The target was an ankyrin repeat domain-containing protein from Verrucomicrobiales.

Target sequence: MSSTRPEWYQFRDVLERADFSAASALLEGDSSLLHKENGIGESVLHFLAVENNQPAIEWLHTRGADLNATNKFGTPLLFEMAQLGYRDLLLWLVEHGADPKRKDAQGQRIDEYLAEFDKPEMIEFIKQHITP

Starting nanobody, numbered sequentially along the chain: QVQLQESGGGLVQAGGSLRLSCAASGYTFSIYYIGWYRQAPGKEREFVAAINWNGYTAYADSVKGRFTISRDNAKNTVYLQMNSLKPEDTAVYYCAALTIGRGREEYWGQGTQVTVSS

All structures and outcomes here were computed, not measured.

In round 1, swapping in N54F and L98H gave a much weaker predicted binder than the starting design, which remained the reference. In the binder's CDR2, Asn54 had hydrogen-bonded to target Gln83 and Tyr113, whereas phenylalanine only rested against target Gln83 and Phe117. In CDR3, Leu98 had met target Phe47, but the more polar histidine found no lasting partner. Either substitution could have caused the decline.

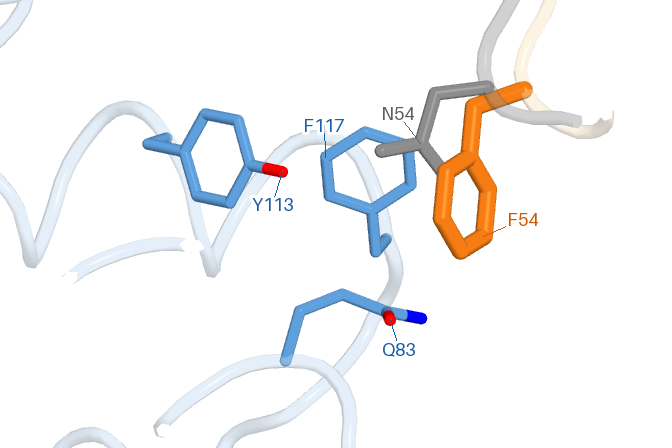
N54F is shown with target Gln83, Tyr113 and Phe117, with the old side chain gray, the new one orange and target residues blue. These views use one predicted model apiece and draw its polar contacts as dashes; the text goes by what most predictions agree on, which may be fewer bonds.

Upon Y32F and E106Y in round 2, the complex was predicted to form less readily. Removing the hydroxyl from CDR1 Tyr32 ended its hydrogen bond to target Glu80, although binder Tyr33 gained one. CDR3 Glu106 had hydrogen-bonded to target Tyr9 and leaned on target Ile40, both of which the bulkier tyrosine merely brushed. The two effects could not be separated.

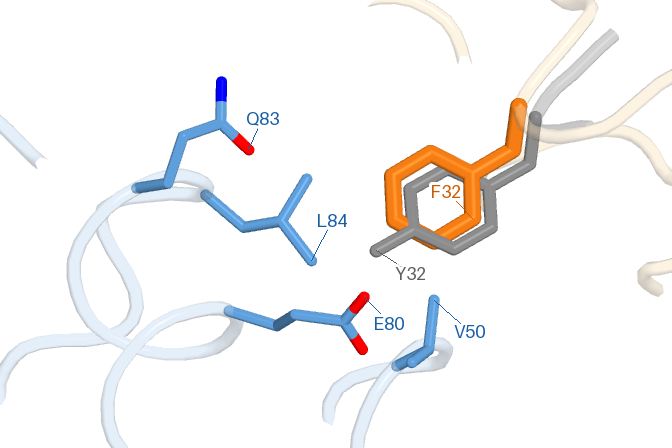
Y32F is shown with target Val50, Glu80, Gln83 and Leu84.

Round 3 modeled Y56F with T57P, and the pair appeared to impair binding. CDR2 Tyr56 had hydrogen-bonded to target Gln108 and Glu116 while lying against Phe73, Gln106, Tyr113 and Phe117. Phenylalanine retained only target Gln106 and Tyr113, suggesting that the hydroxyl helped seat the ring. Binder position 57 grazed target Phe73 either way, though proline may have strained the backbone.

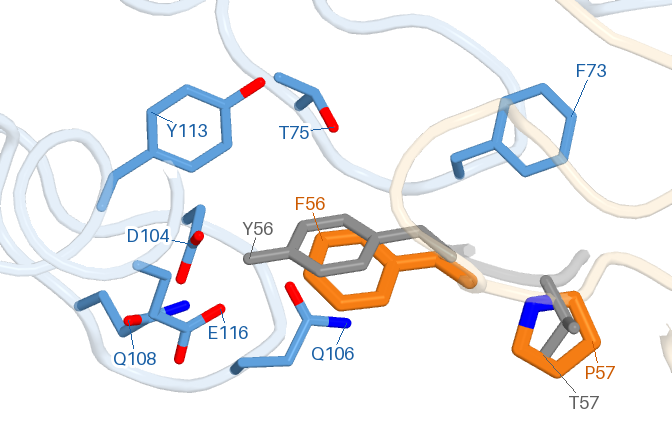
Y56F and T57P are shown with target Phe73, Gln106, Gln108, Tyr113 and Glu116.

The N54P and Y56A variant of round 4 was built from the reference and was predicted to be by far the weaker binder. Binder Pro54 kept only its contact with target Phe117, and binder Ala56 only that with target Phe73. Neither side chain could form hydrogen bonds, and removing the aromatic ring probably left much of this patch uncovered.

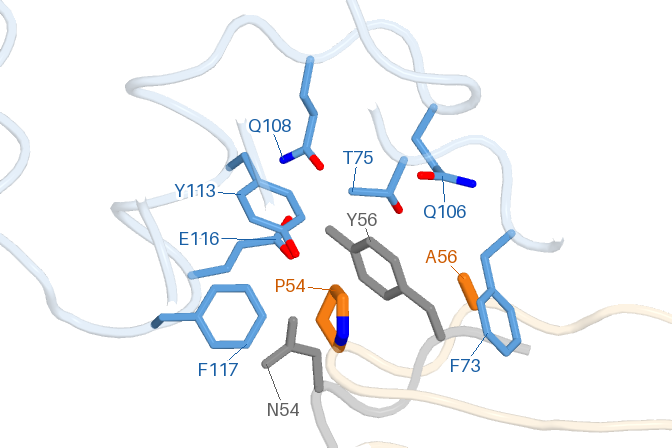
Y56A and N54P are shown with target Phe73, Gln108, Tyr113, Glu116 and Phe117.

With F29Y and N52S swapped in for round 5, the nanobody ended up a stronger predicted binder and became the reference. CDR1 position 29 had no persistent target contact, and CDR2 Ser52 met target Phe73 as asparagine had. The smaller serine may have let its neighbors resettle: binder Tyr33 gained a hydrogen bond to target Glu80, and binder Trp53 moved from target Leu84 to Phe117. Binder Asn54 lost its hydrogen bonds, which therefore seemed dispensable.

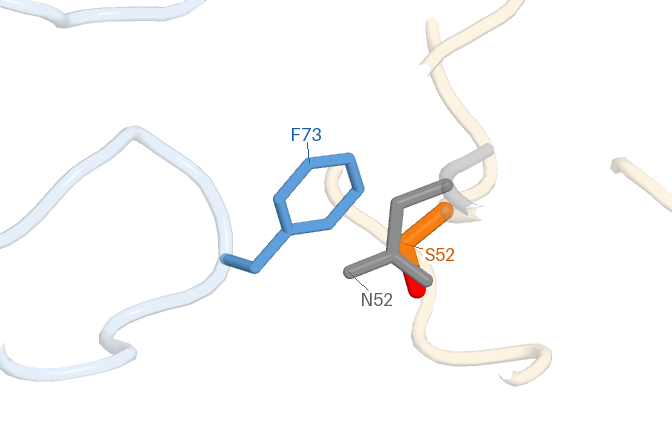
N52S is shown with target Phe73.

Upon A58Y and G103H in round 6, the modeled complex formed far less readily. Binder Ala58 had fitted against target Lys72 and Phe73, and the backbone of CDR3 Gly103 had hydrogen-bonded to target Glu51. The variant could not be placed reliably, so crowding by the large tyrosine remained a conjecture.

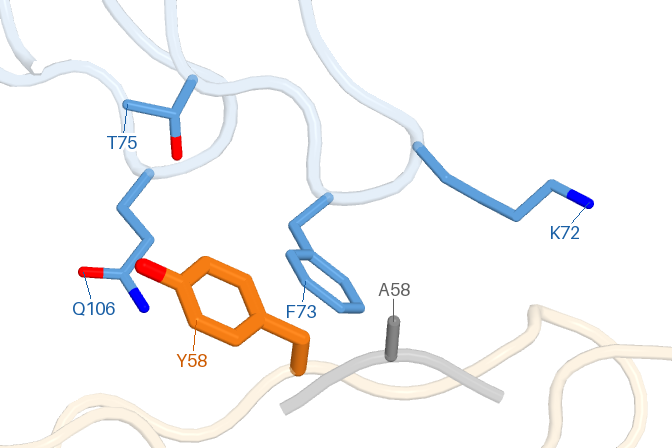
A58Y is shown with target Lys72, Phe73, Thr75 and Gln106.

What was modeled in round 7 was Y56N with A58E, and it appeared to impair binding severely. No dependable arrangement of the complex emerged. Asparagine probably lacked the reach of binder Tyr56 toward target Gln108 and Glu116. Glutamate brought bulk and charge to a site beside target Phe73, and any attraction to target Lys72 evidently failed to rescue the pair.

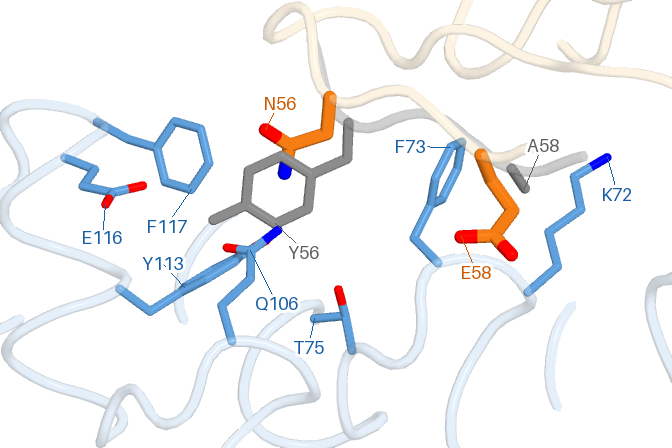
Y56N and A58E are shown with target Lys72, Phe73, Tyr113 and Glu116.

Built from the reference in round 8, the N54K and R102Y variant was a much weaker binder by prediction. Binder Lys54 formed a salt bridge with target Glu116, but binder Tyr56 lost its hydrogen bond to that carboxylate, suggesting competition. CDR3 Arg102 had only skimmed target Glu16, Glu51 and Asn53, and tyrosine skimmed Glu51 alone. Removing a positive charge near this acidic surface may also have been costly.

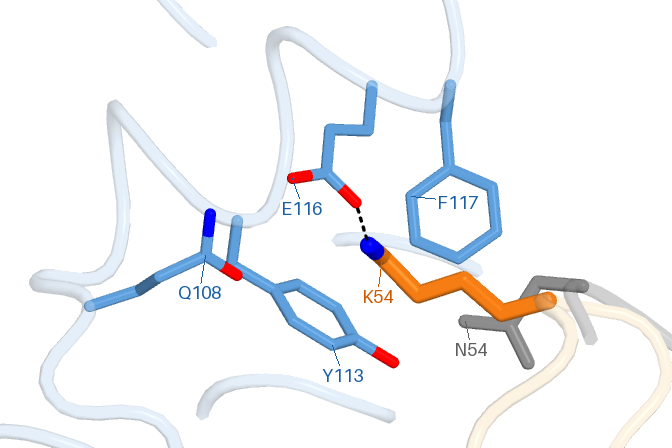
N54K is shown with target Gln108, Tyr113, Glu116 and Phe117.

Swapping in T28I and G103R in round 9 produced a stronger predicted binder, the new reference. CDR1 position 28 stayed clear of the target, while binder Arg103 traded glycine's backbone hydrogen bond to target Glu51 for a glancing contact. Binder Tyr33 left target Ile40 and Asn71 and hydrogen-bonded to Glu42 and Lys72. That rearrangement or the added positive charge may have helped, but the substituted residues' own contacts did not explain the gain.

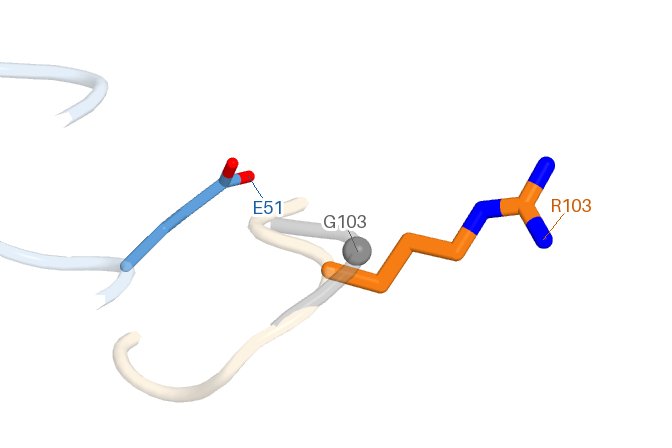
G103R is shown with target Glu51.

Upon Y33T and S52L in round 10, the complex was expected to form much less readily. Both new side chains still touched target Phe73, but the short threonine lost the hydrogen bonds that binder Tyr33 had made to target Glu42 and Lys72. Leucine added bulk without gaining a partner and may have shared the blame.

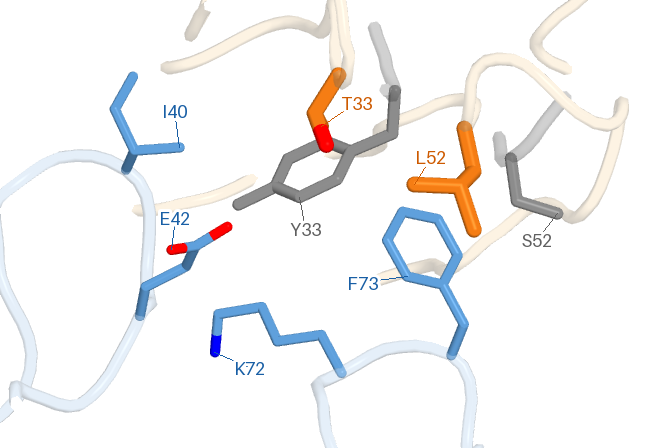
Y33T and S52L are shown with target Ile40, Glu42, Lys72 and Phe73.

Round 11 modeled Y33W with A96S, which appeared to weaken binding greatly. Tryptophan likewise kept target Phe73 but lost the bonds to target Glu42 and Lys72, suggesting that an aromatic ring could not replace tyrosine's ring and hydroxyl together. At the base of CDR3, polar Ser96 also loosened the hydrophobic contact that alanine had made with target Ile40.

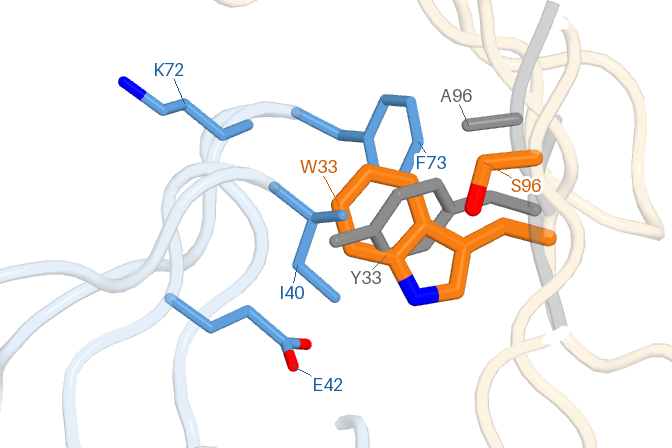
Y33W and A96S are shown with target Ile40, Glu42, Lys72 and Phe73.

The S52L and R104M variant, built from the reference in round 12, was computed to be the weaker binder. Methionine preserved the contacts of CDR3 Arg104 with target Phe47, Val50 and Glu51, but lost the salt bridge to target Glu42 and the hydrogen bond to the target Phe47 backbone. Arginine's charged tip therefore probably mattered, although binder Leu52, again beside target Phe73, could have contributed.

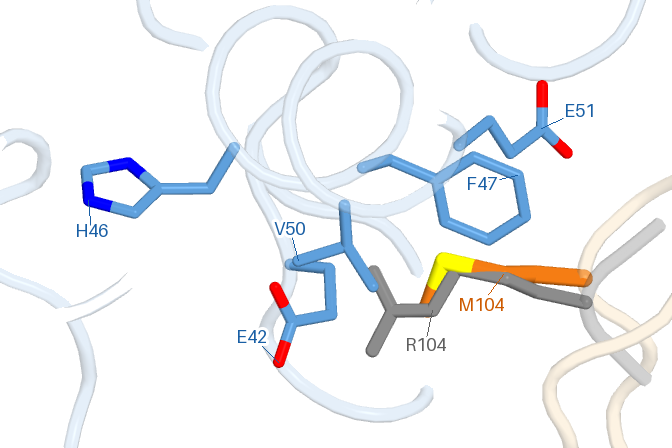
R104M is shown with target Glu42, Phe47, Val50 and Glu51.

With A50R and L98K swapped in for round 13, the nanobody ended up a far weaker predicted binder, with no trustworthy position on the target. Binder Ala50 had sat against target Phe73, and binder Leu98 against target Ile40 and Glu42. Long, charged side chains were presumably hard to accommodate at these largely nonpolar contacts, despite the nearby carboxylate.

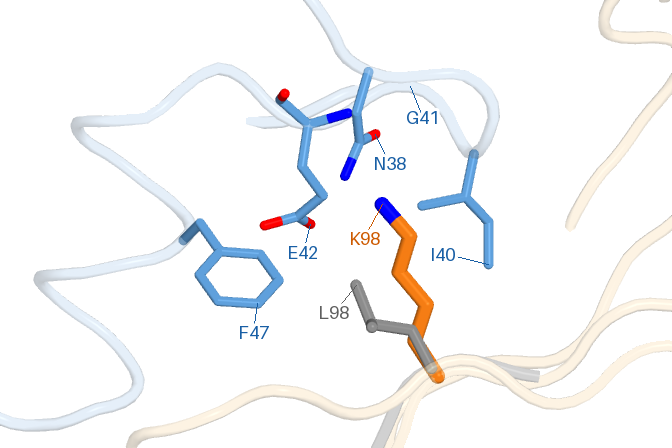
L98K, laid onto the earlier design's pose, is shown with target Ile40, Glu42 and Phe47.

Upon Y32K and A96D in round 14, the complex was predicted to form far less readily, and its geometry was uncertain. Binder Tyr32 had contacted target Val50 and Glu80, and binder Ala96 target Ile40. Lysine might in principle have paired with target Glu80, but burying aspartate against an isoleucine would likely have carried a heavy desolvation cost.

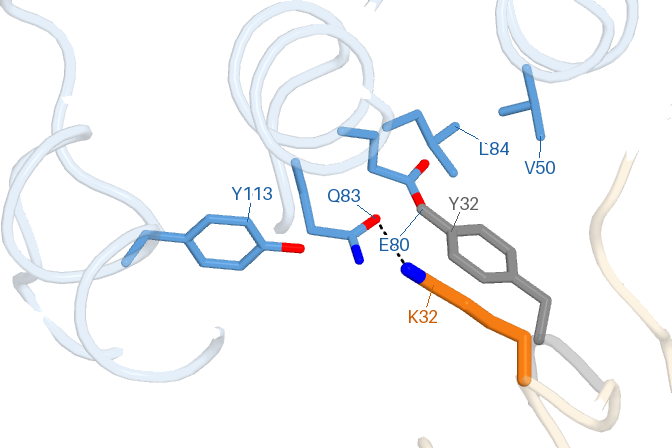
Y32K is shown with target Val50, Glu80, Gln83 and Leu84.

What was modeled in round 15 was I31L with I34V, and the pair appeared to enhance binding and was kept. Neither CDR1 position held a lasting target contact before or after, so the effect was probably indirect. Binder Tyr33 regained target Ile40 and its hydrogen bond to target Glu80, and framework Tyr37 bonded to the backbone of target Gly39. Binder Tyr32 released target Val50 and Glu80, so those contacts seemed inessential.

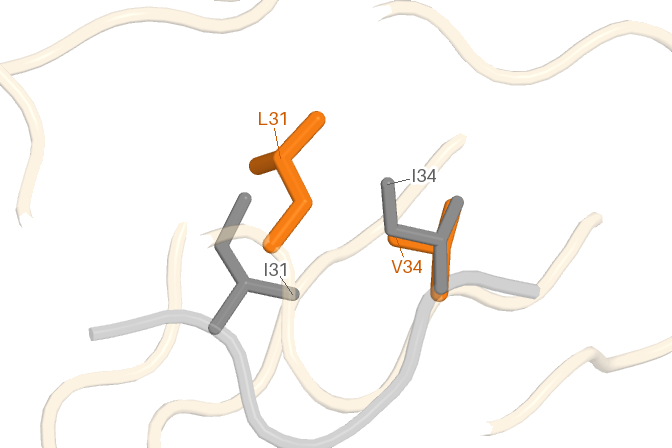
I31L and I34V are shown, with no target residue close enough to be drawn.

This design was the best overall. It carried T28I, F29Y, I31L, I34V, N52S and G103R, had a confidently modeled interface, and was predicted to bind far better than the start.

Final sequence: QVQLQESGGGLVQAGGSLRLSCAASGYIYSLYYVGWYRQAPGKEREFVAAISWNGYTAYADSVKGRFTISRDNAKNTVYLQMNSLKPEDTAVYYCAALTIGRRREEYWGQGTQVTVSS

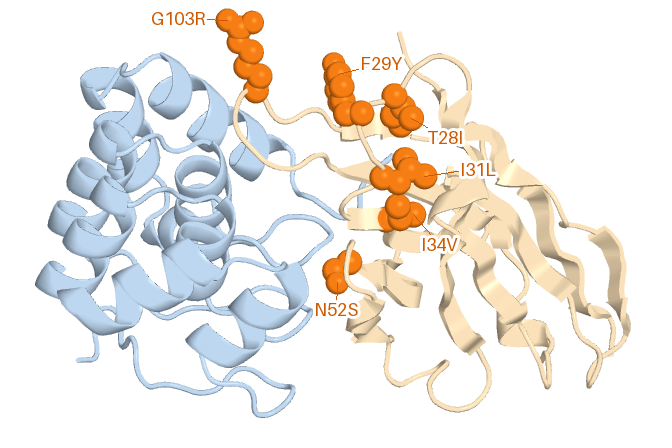
The whole final complex is shown with the target pale blue, the binder pale orange and side chains that differ from the start as orange spheres.

The predictions favored a binder that surrounded target Phe73 with small residues at positions 50, 52 and 58 and tyrosines at 33 and 56. Those tyrosines combined ring contacts with hydrogen bonds, binder Tyr33 to target Glu80 and binder Tyr56 to target Gln108 and Glu116, with binder Asn54 alongside. In CDR3, they favored nonpolar Ala96 and Leu98 near target Ile40, Arg104 paired with target Glu42, and Glu106 bonded to target Tyr9.

Because substitutions came in pairs, these individual preferences remained inferences. The predictions argued against adding bulk or charge around target Phe73, placing polar residues at binder positions 96 and 98, or replacing either central tyrosine. Gains came instead with a smaller residue at binder position 52 and with substitutions at or beyond the rim of the interface.